Nanobody design against a Lysobacter DUF695 protein

The target is the DUF695 domain-containing protein from Lysobacter psychrotolerans.

Target sequence: MVDATMASNLNWTSASHEGDDGISTVRLRQLDASFNFRALPERLNLLWNGADTDAGRDAMARFEQRVLARLANDEDTALVLVFVEPDHGEFVFHSRSTTAFLAMLESLEQESAPYPIEIDHESDPDGQFYRDYAAELRG

Starting nanobody, numbered sequentially along the chain: QVQLQESGGGLVQPGGSLRLSCAASGDISKIFKVGWYRQSPGKQRELVATIDRYGSTYHVYSVKGRFTISRENAKNAWYLQMNSLKPEDTGVYYCHASFLPLGESWGQGTQVTVSS

This is the structural model for those sequences.
């Protein structure tokens, strides 16, 4: 049975392992063969600091849901990987540009506290970060 | 198997510098990201900085501008340059490697003490 929240989810491959400090999880978005990384050449690694409390993890989950809703029909930005570590999360996006990515972030519903995020940006027009994970997780 | 060996910890006065090193041995072909974590007495181990195989780095806000993570591919080694050290930087510093697609390895830790 699929509930309403799962009916709206993208196709993901998930894997987890138990580490010394807790469970680590990676979720890889299943991209179809027509997905064009060169149209979205900028990789943005968004680190969510503060996943070591229930409140922080809940806030991170709400953030992810807002991102997924905002990106449902977006052609300028795609979320391709999510890492959840015991003390932080990492969201990996590909976007047409840093400007498009920041506009997407600015459009999200705000909470009373600022999102605890840091962002790094690299050019990755071949999608190599994603492709390396996809090759290993599908293997 | 990958084994990580830290070195470079010690006792230093406030404002001083230390350079931590992490050397990896074994099958390093799957190392995806290397990080430095620290643990202060009575606290959980927390992320300090990371560098991945594609050049992305992250430094937590409390160390940004003072600490720099770097990699030397020829030696399978990673470094944490720590400048302008403060007493609150005191703790055990661990090297951590994450692997494609899953898994991790931790070093044994090296003590850093910042005290007059």
């Amino acid at each position: 049975m699929v509930d309403a929240t799962m009916a709206s989810n993208l196709n993901w491959t998930s894997a987890s392992h138990e580490g010394d400090d807790g469970i680590s999880t990676v979720r890889l978005r299943q991209l179809d063969a027509s997905f064009n990384f060169r149209a979205l050449p900028e990789r943005l690694n968004l680190l969510w600091n503060g996943a070591d409390t229930d409140a922080g993890r809940d806030a991170m989950a709400r953030f992810e849901q807002r991102v997924l809703a905002r990106l449902a029909n977006d052609e300028d930005t795609a979320l391709v990987l999510v890492f959840v570590e015991p003390d932080h999360g990492e969201f990996v996006f590909h976007s047409r540009s840093t400007t498009a990515f920041l506009a997407m972030l600015e459009s999200l519903e705000q909470e009373s506290a600022p999102y605890p995020i840091e962002i790094d940006h690299e050019s990755d027009p071949d999608g190599q970060f994603y492709r390396d994970y996809a090759a290993e997780l599908r293997g | 198997q990958v084994q990580l060996q830290e070195s470079g910890g010690g006792l230093v006065q406030p404002g001083g510098s230390l350079r931590l090193s992490c050397a990896a041995s074994g099958d390093i072909s799957k190392i995806f990201k290397v990080g430095w974590y620290r643990q202060s007495p009575g606290k959980q181990r927390e992320l300090v900085a990371t560098i991945d195989r594609y050049g992305s780095t992250y430094h937590v806000y409390s160390v940004k501008g003072r600490f720099t993570i770097s990699r030397e591919n020829a030696k399978n080694a990673w470094y944490l340059q720590m400048n302008s050290l403060k007493p609150e930087d005191t703790g055990v510093y661990y090297c951590h490697a994450s692997f494609l697609p899953l898994g991790e390895s931790w070093g044994q830790g090296t003590q850093v003490t910042v005290s007059s």

All structures and outcomes described here are computed predictions, and none has been measured.

The first edit, Leu102Gly, is expected to weaken binding greatly. In the starting nanobody, Leu102 of the CDR3 loop rests against Ala15 and Ser16 on a target strand. With glycine, the model cannot place the binder reliably. Losing the side chain probably removes useful packing and loosens the loop. The starting design remains the incumbent, the best so far.

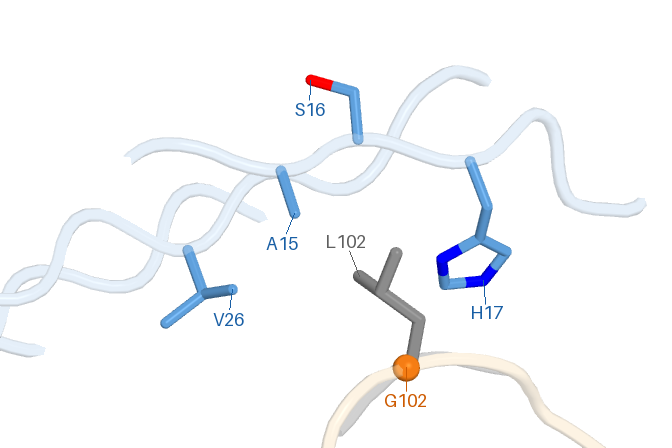
Leu102Gly is laid onto the earlier pose near target Ala15, Ser16, His17 and Val26, with the old side chain gray, the new one orange and target residues blue. These views use one predicted model apiece and draw its polar contacts as dashes; some don't hold up in repeat predictions, and the text doesn't count them.

For the Phe99Val variant, the predicted affinity declines. This CDR3 phenylalanine only grazes target Tyr133, and valine makes no lasting contact. Binder Asp52 and Pro101 gain contacts, but Leu100 comes off target Asp132. The ring may matter mainly for shaping the loop, and it stays.

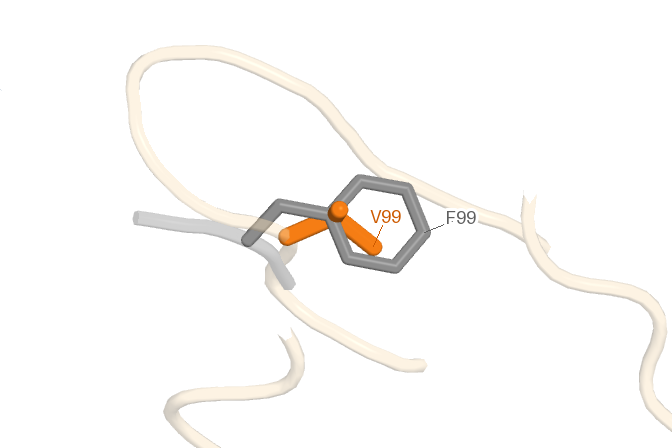
Phe99Val is shown with no target residue near enough to draw.

Per the model, Ser56Gly probably boosts affinity for the target. In CDR2, the serine brushes target Arg43, Asn45, Asp120 and Glu122, while glycine brushes only the acidic pair. No new contact explains the gain, though glycine may relieve crowding or ease a backbone turn. This design becomes the incumbent.

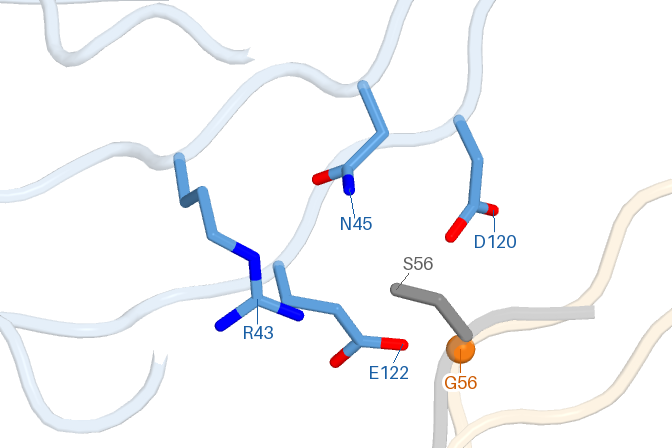
Ser56Gly is shown with target Arg43, Asn45, Asp120 and Glu122.

The computed effect of Pro101Leu/Leu102Phe on binding is detrimental. Both CDR3 residues reach further: Leu101 adds target Tyr133 to proline's contacts with Glu136 and Leu137, and Phe102 adds target Ser24 and Thr25 to Ala15, Ser16 and His17. However, the binder shifts, its Phe32 leaves target Tyr133, and its Lys33 and Arg45 lose salt bridges to target Glu90 and Asp20. Those losses may outweigh the added packing. Neither edit can be blamed alone, and neither is kept.

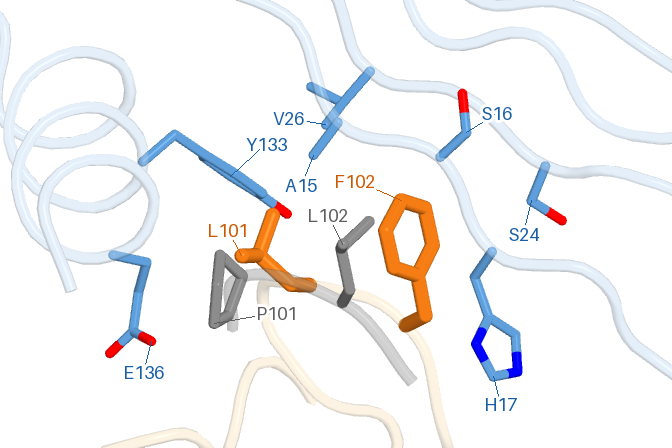
Pro101Leu/Leu102Phe is shown with target Ala15, Ser16, His17, Ser24, Val26, Tyr133 and Glu136.

Relative to the incumbent, Glu104Asp seems to disfavor complex formation in the model. Glu104 in CDR3 hydrogen-bonds to the backbone of target Asp20, despite their like charges. The shorter aspartate only skims target His17. Binder Leu102 gains target Val26, but binder Arg45 loses its salt bridge to Asp20. Reach may matter in this setting, and the incumbent stands.

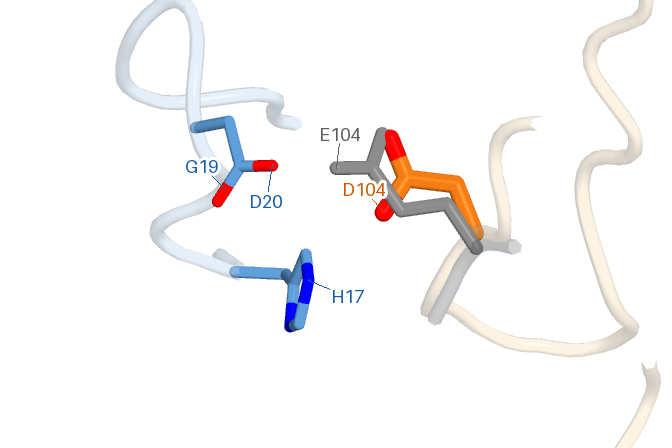
Glu104Asp is shown with target His17, Gly19 and Asp20.

Leu102Ile is expected to improve binding. Isoleucine keeps leucine's contacts with target Ala15, Ser16 and His17 and extends to Ser24, Thr25 and Val26, suggesting that branching nearer the backbone suits these strands. Binder Phe32 and Tyr54 also settle against target Asp132. Binder Glu104 moves onto target His17, giving up both its hydrogen bond and its charge repulsion with target Asp20, which also loses the bridge to binder Arg45. The incumbent now carries Ser56Gly/Leu102Ile.

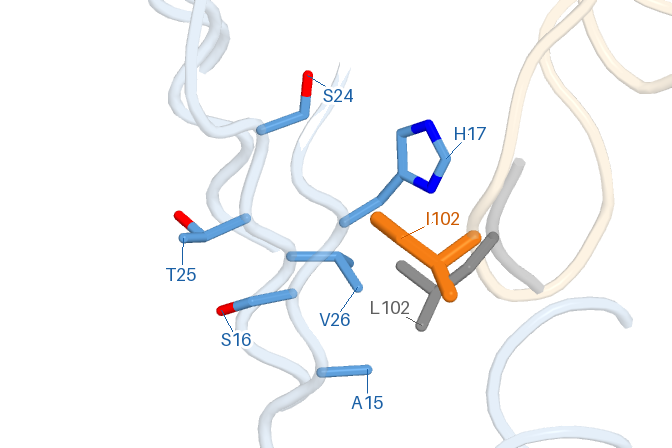
Leu102Ile is shown with target Ala15, Ser16, His17, Ser24, Thr25 and Val26.

For the Ile102His/Glu104Tyr variant, the predicted affinity falls sharply. Ile102 covers the target strands and Glu104 leans on target His17, but their replacements yield no dependable structure of the complex. A polar ring may substitute poorly for isoleucine, or tyrosine may be too bulky. This design cannot separate the two, and both are dropped.

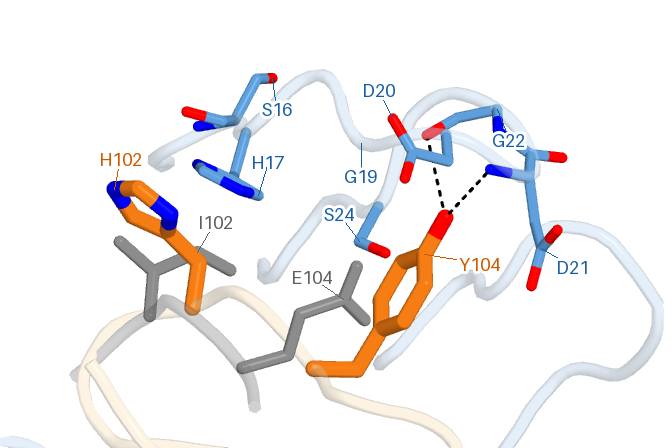
Ile102His/Glu104Tyr is shown with target residues including Ser16, His17, Asp20, Asp21 and Ser24.

Per the model, Thr57Ala probably leaves affinity about the same. Either residue at this CDR2 position makes only glancing contact with target Asp120, so the threonine side chain appears to contribute little. The incumbent keeps Thr57.

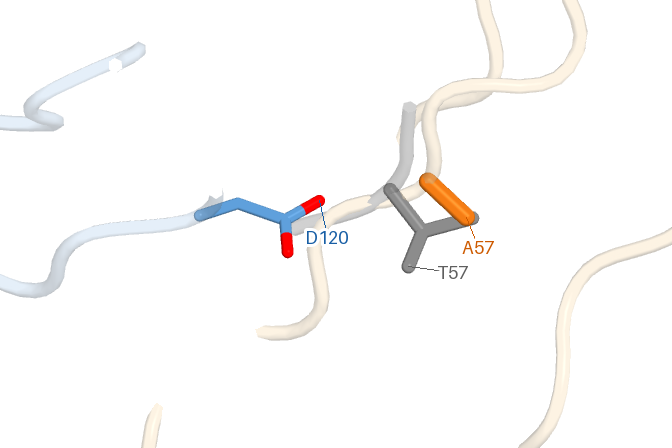
Thr57Ala is shown with target Asp120.

The predicted effect of Leu100Arg on binding is strongly detrimental. Leu100 in CDR3 lies against Asp132, Tyr133 and Glu136 on a target helix. Arginine might look suited to those acids, yet the model finds no convincing bound arrangement. The site likely rewards nonpolar packing against the ring and the carbon portions of the acidic side chains. Leucine stays.

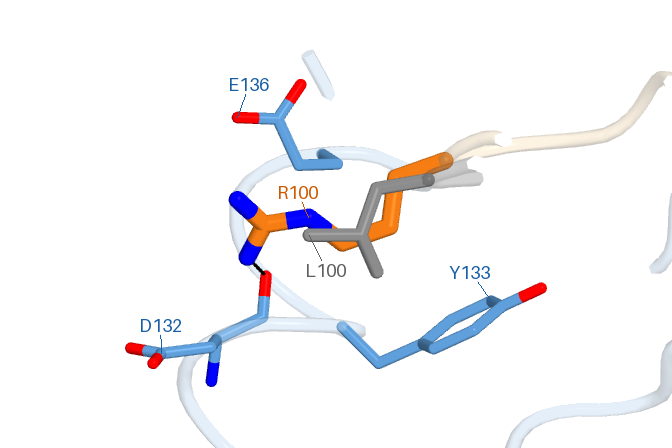
Leu100Arg is shown with target Asp132, Tyr133 and Glu136.

Relative to the incumbent, Asp52Leu is predicted to disfavor complex formation heavily. Asp52 in CDR2 forms a salt bridge with target Arg43 and touches target Phe129, whereas leucine keeps only the latter contact. New contacts appear with target Phe83, Glu85 and Arg43, but binder Phe32 and Leu100 leave target Asp132, and Ile102 leaves target Thr25. The charge pair seems to help hold the interface in register, and Asp52 is retained.

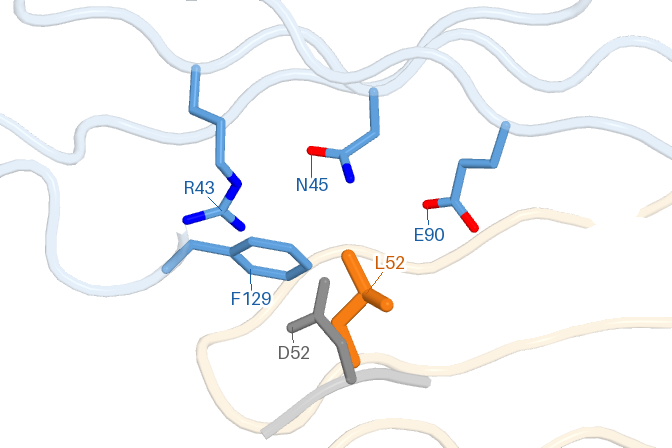
Asp52Leu is shown with target Arg43, Asn45, Glu90 and Phe129.

Gly56Val is expected to weaken binding greatly. Glycine lightly touches target Asp120 and Glu122, and valine is just as marginal against Arg43 and Asp120. The larger changes are indirect: binder Asp52 loses its bridge to target Arg43, and Phe32 loses target Asp132. A branched side chain plausibly crowds the charge pair, so the incumbent is unchanged.

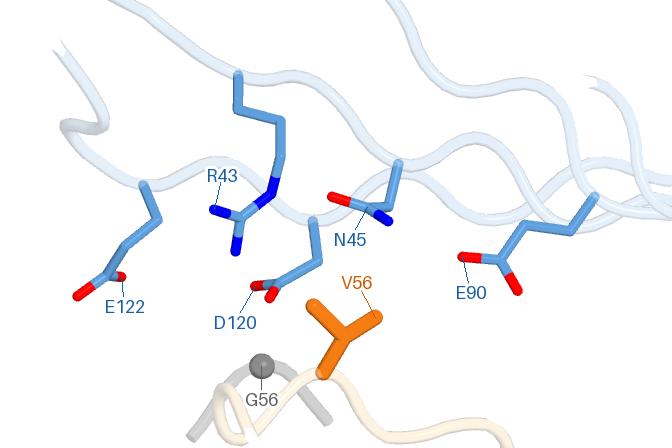
Gly56Val is shown with target Arg43, Asn45, Glu90, Asp120 and Glu122.

For the Thr57Ile variant, the computed affinity holds about steady. Like threonine and alanine, isoleucine hardly engages target Asp120, so its extra nonpolar surface apparently finds nothing to cover. The edit is not carried forward.

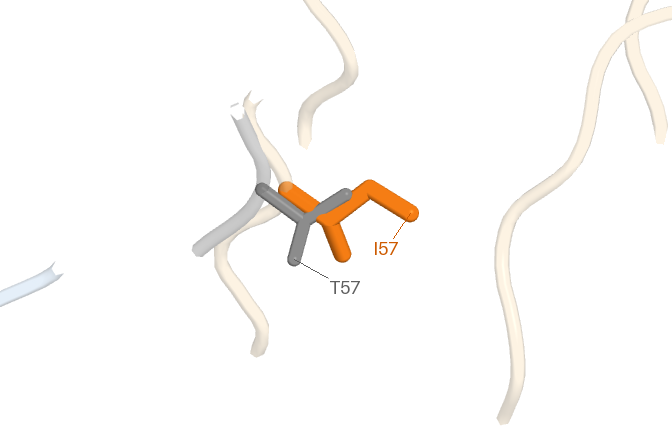
Thr57Ile is shown with no target residue close enough to include.

Per the model, Phe32Leu/Thr57Tyr probably lowers affinity by a wide margin. Phe32 in CDR1 sits against target Phe129, Asp132 and Tyr133, and leucine trades Asp132 for target Phe83. Binder Tyr54 also loses its packing against Asp132, while Lys30 gains target Glu136. Tyr57 remains at the fringe of target Asp120. The contacts point toward position 32, but a paired change cannot establish that. Neither edit is kept.

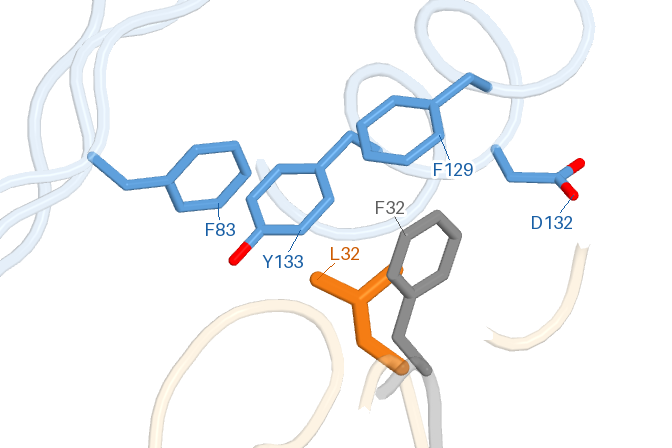
Phe32Leu from the paired design is shown with target Phe83, Phe129, Asp132 and Tyr133.

The modelled effect of Phe32Leu alone on binding is strongly detrimental. Of the ring's partners on the target helix, leucine retains only Tyr133. Binder Arg53 loses its salt bridge to target Asp132, although Lys30 again reaches target Glu136. This edit is therefore enough for a large predicted loss, probably because leucine cannot span the helix's aromatic face as a broad ring does. Phe32 stays.

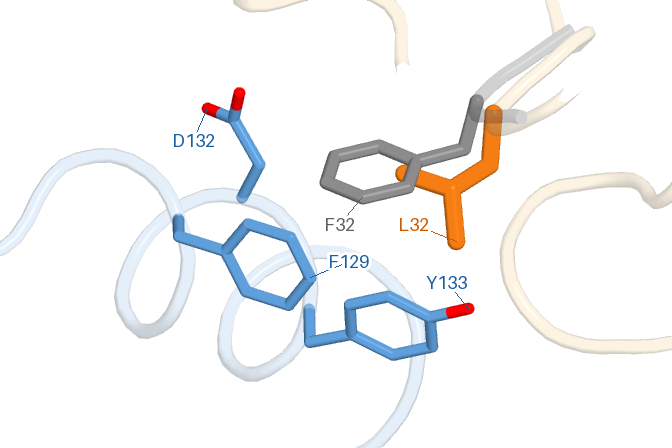
Phe32Leu is shown with target Phe129, Asp132 and Tyr133.

Relative to the incumbent, Gly56Arg seems to disfavor the modelled complex severely. Where glycine scarcely meets the target, arginine presses against its Arg43 and Glu122. This puts like charges side by side, and the bridge from binder Asp52 to target Arg43 breaks, as it does with valine. Serine, valine and arginine all fare worse than glycine, suggesting that this space is best left open. Gly56 remains.

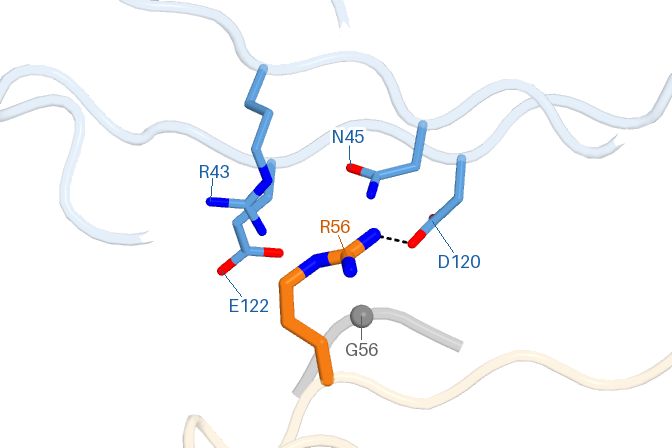
Gly56Arg is shown with target Arg43, Asn45, Asp120 and Glu122.

Tyr58Ile/Glu104Asp is expected to improve binding. In CDR2, Tyr58 contacts target Leu47 and Glu118, while isoleucine keeps Leu47 and exchanges Glu118 for Asn45 and Asp120. In CDR3, Asp104 hydrogen-bonds to target His17, where glutamate merely rests against it. Glu104Asp is unfavorable alone in the earlier Leu102 design, but here the hydrogen bond to target Asp20 is already gone, so shortening may cost less. Neither edit is isolated in this background, so neither takes sole credit. Both join the incumbent.

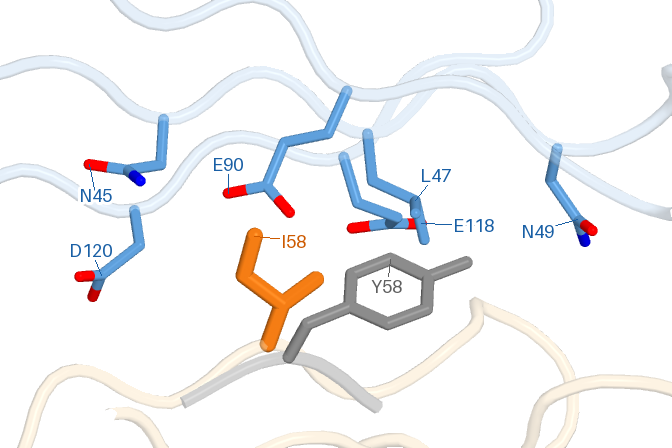
Tyr58Ile is shown with target Asn45, Leu47, Asn49, Glu90, Glu118 and Asp120.

For the Ile58Asp variant, the predicted affinity drops steeply. Isoleucine nestles against target Asn45, Leu47 and Asp120, whereas aspartate leaves the binder's placement uncertain. The likely cause is lost nonpolar packing, together with a negative charge near target Glu118 and Asp120. Ile58 is kept.

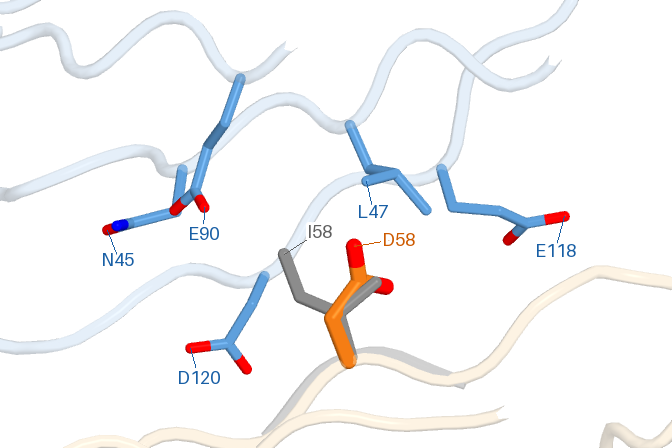
Ile58Asp is laid onto the earlier pose with target Asn45, Leu47, Glu90, Glu118 and Asp120.

The best design overall carries Ser56Gly/Tyr58Ile/Leu102Ile/Glu104Asp. It is predicted to bind far better than the starting nanobody, and its interface is modelled with confidence.

Final sequence: QVQLQESGGGLVQPGGSLRLSCAASGDISKIFKVGWYRQSPGKQRELVATIDRYGGTIHVYSVKGRFTISRENAKNAWYLQMNSLKPEDTGVYYCHASFLPIGDSWGQGTQVTVSS

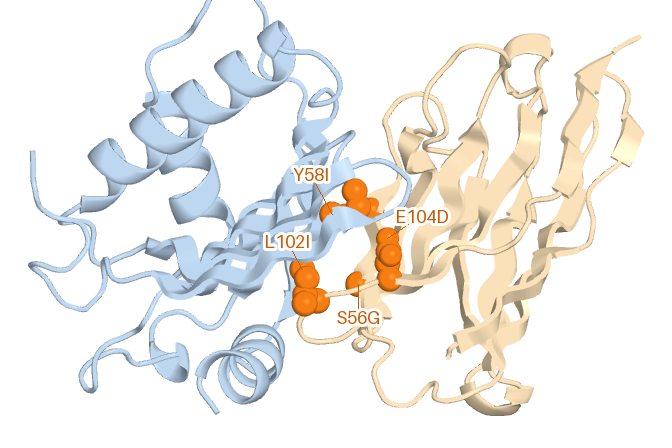
The whole final complex is shown with the target pale blue, the binder pale orange and side chains that differ from the start as orange spheres.

The predictions favor a binder that covers both the target's helix and its strands. Against the helix, they favor an aromatic Phe32 and a nonpolar Leu100, accompanied by binder Arg53, Tyr54 and Pro101, with Phe99 perhaps supporting the loop. Against the strands, the best design has branched, nonpolar isoleucines at 58 and 102, along with Asp104 as a hydrogen-bond partner for target His17. Target Arg43 is best served by an acidic Asp52 on the binder, with glycine nearby at 56. Binder Lys33, Arg45 and Lys64 add salt bridges to target Glu90, Asp21 and Glu118, though these positions are never edited.

Binder position 57 tolerates alanine or isoleucine without benefit. The predictions argue against bulk at 56, against smaller aliphatic residues at 32 or 99, and against removing the charge at 52 or the side chain at 102. They also disfavor aspartate at 58 and arginine at 100, where a charge replaces nonpolar packing.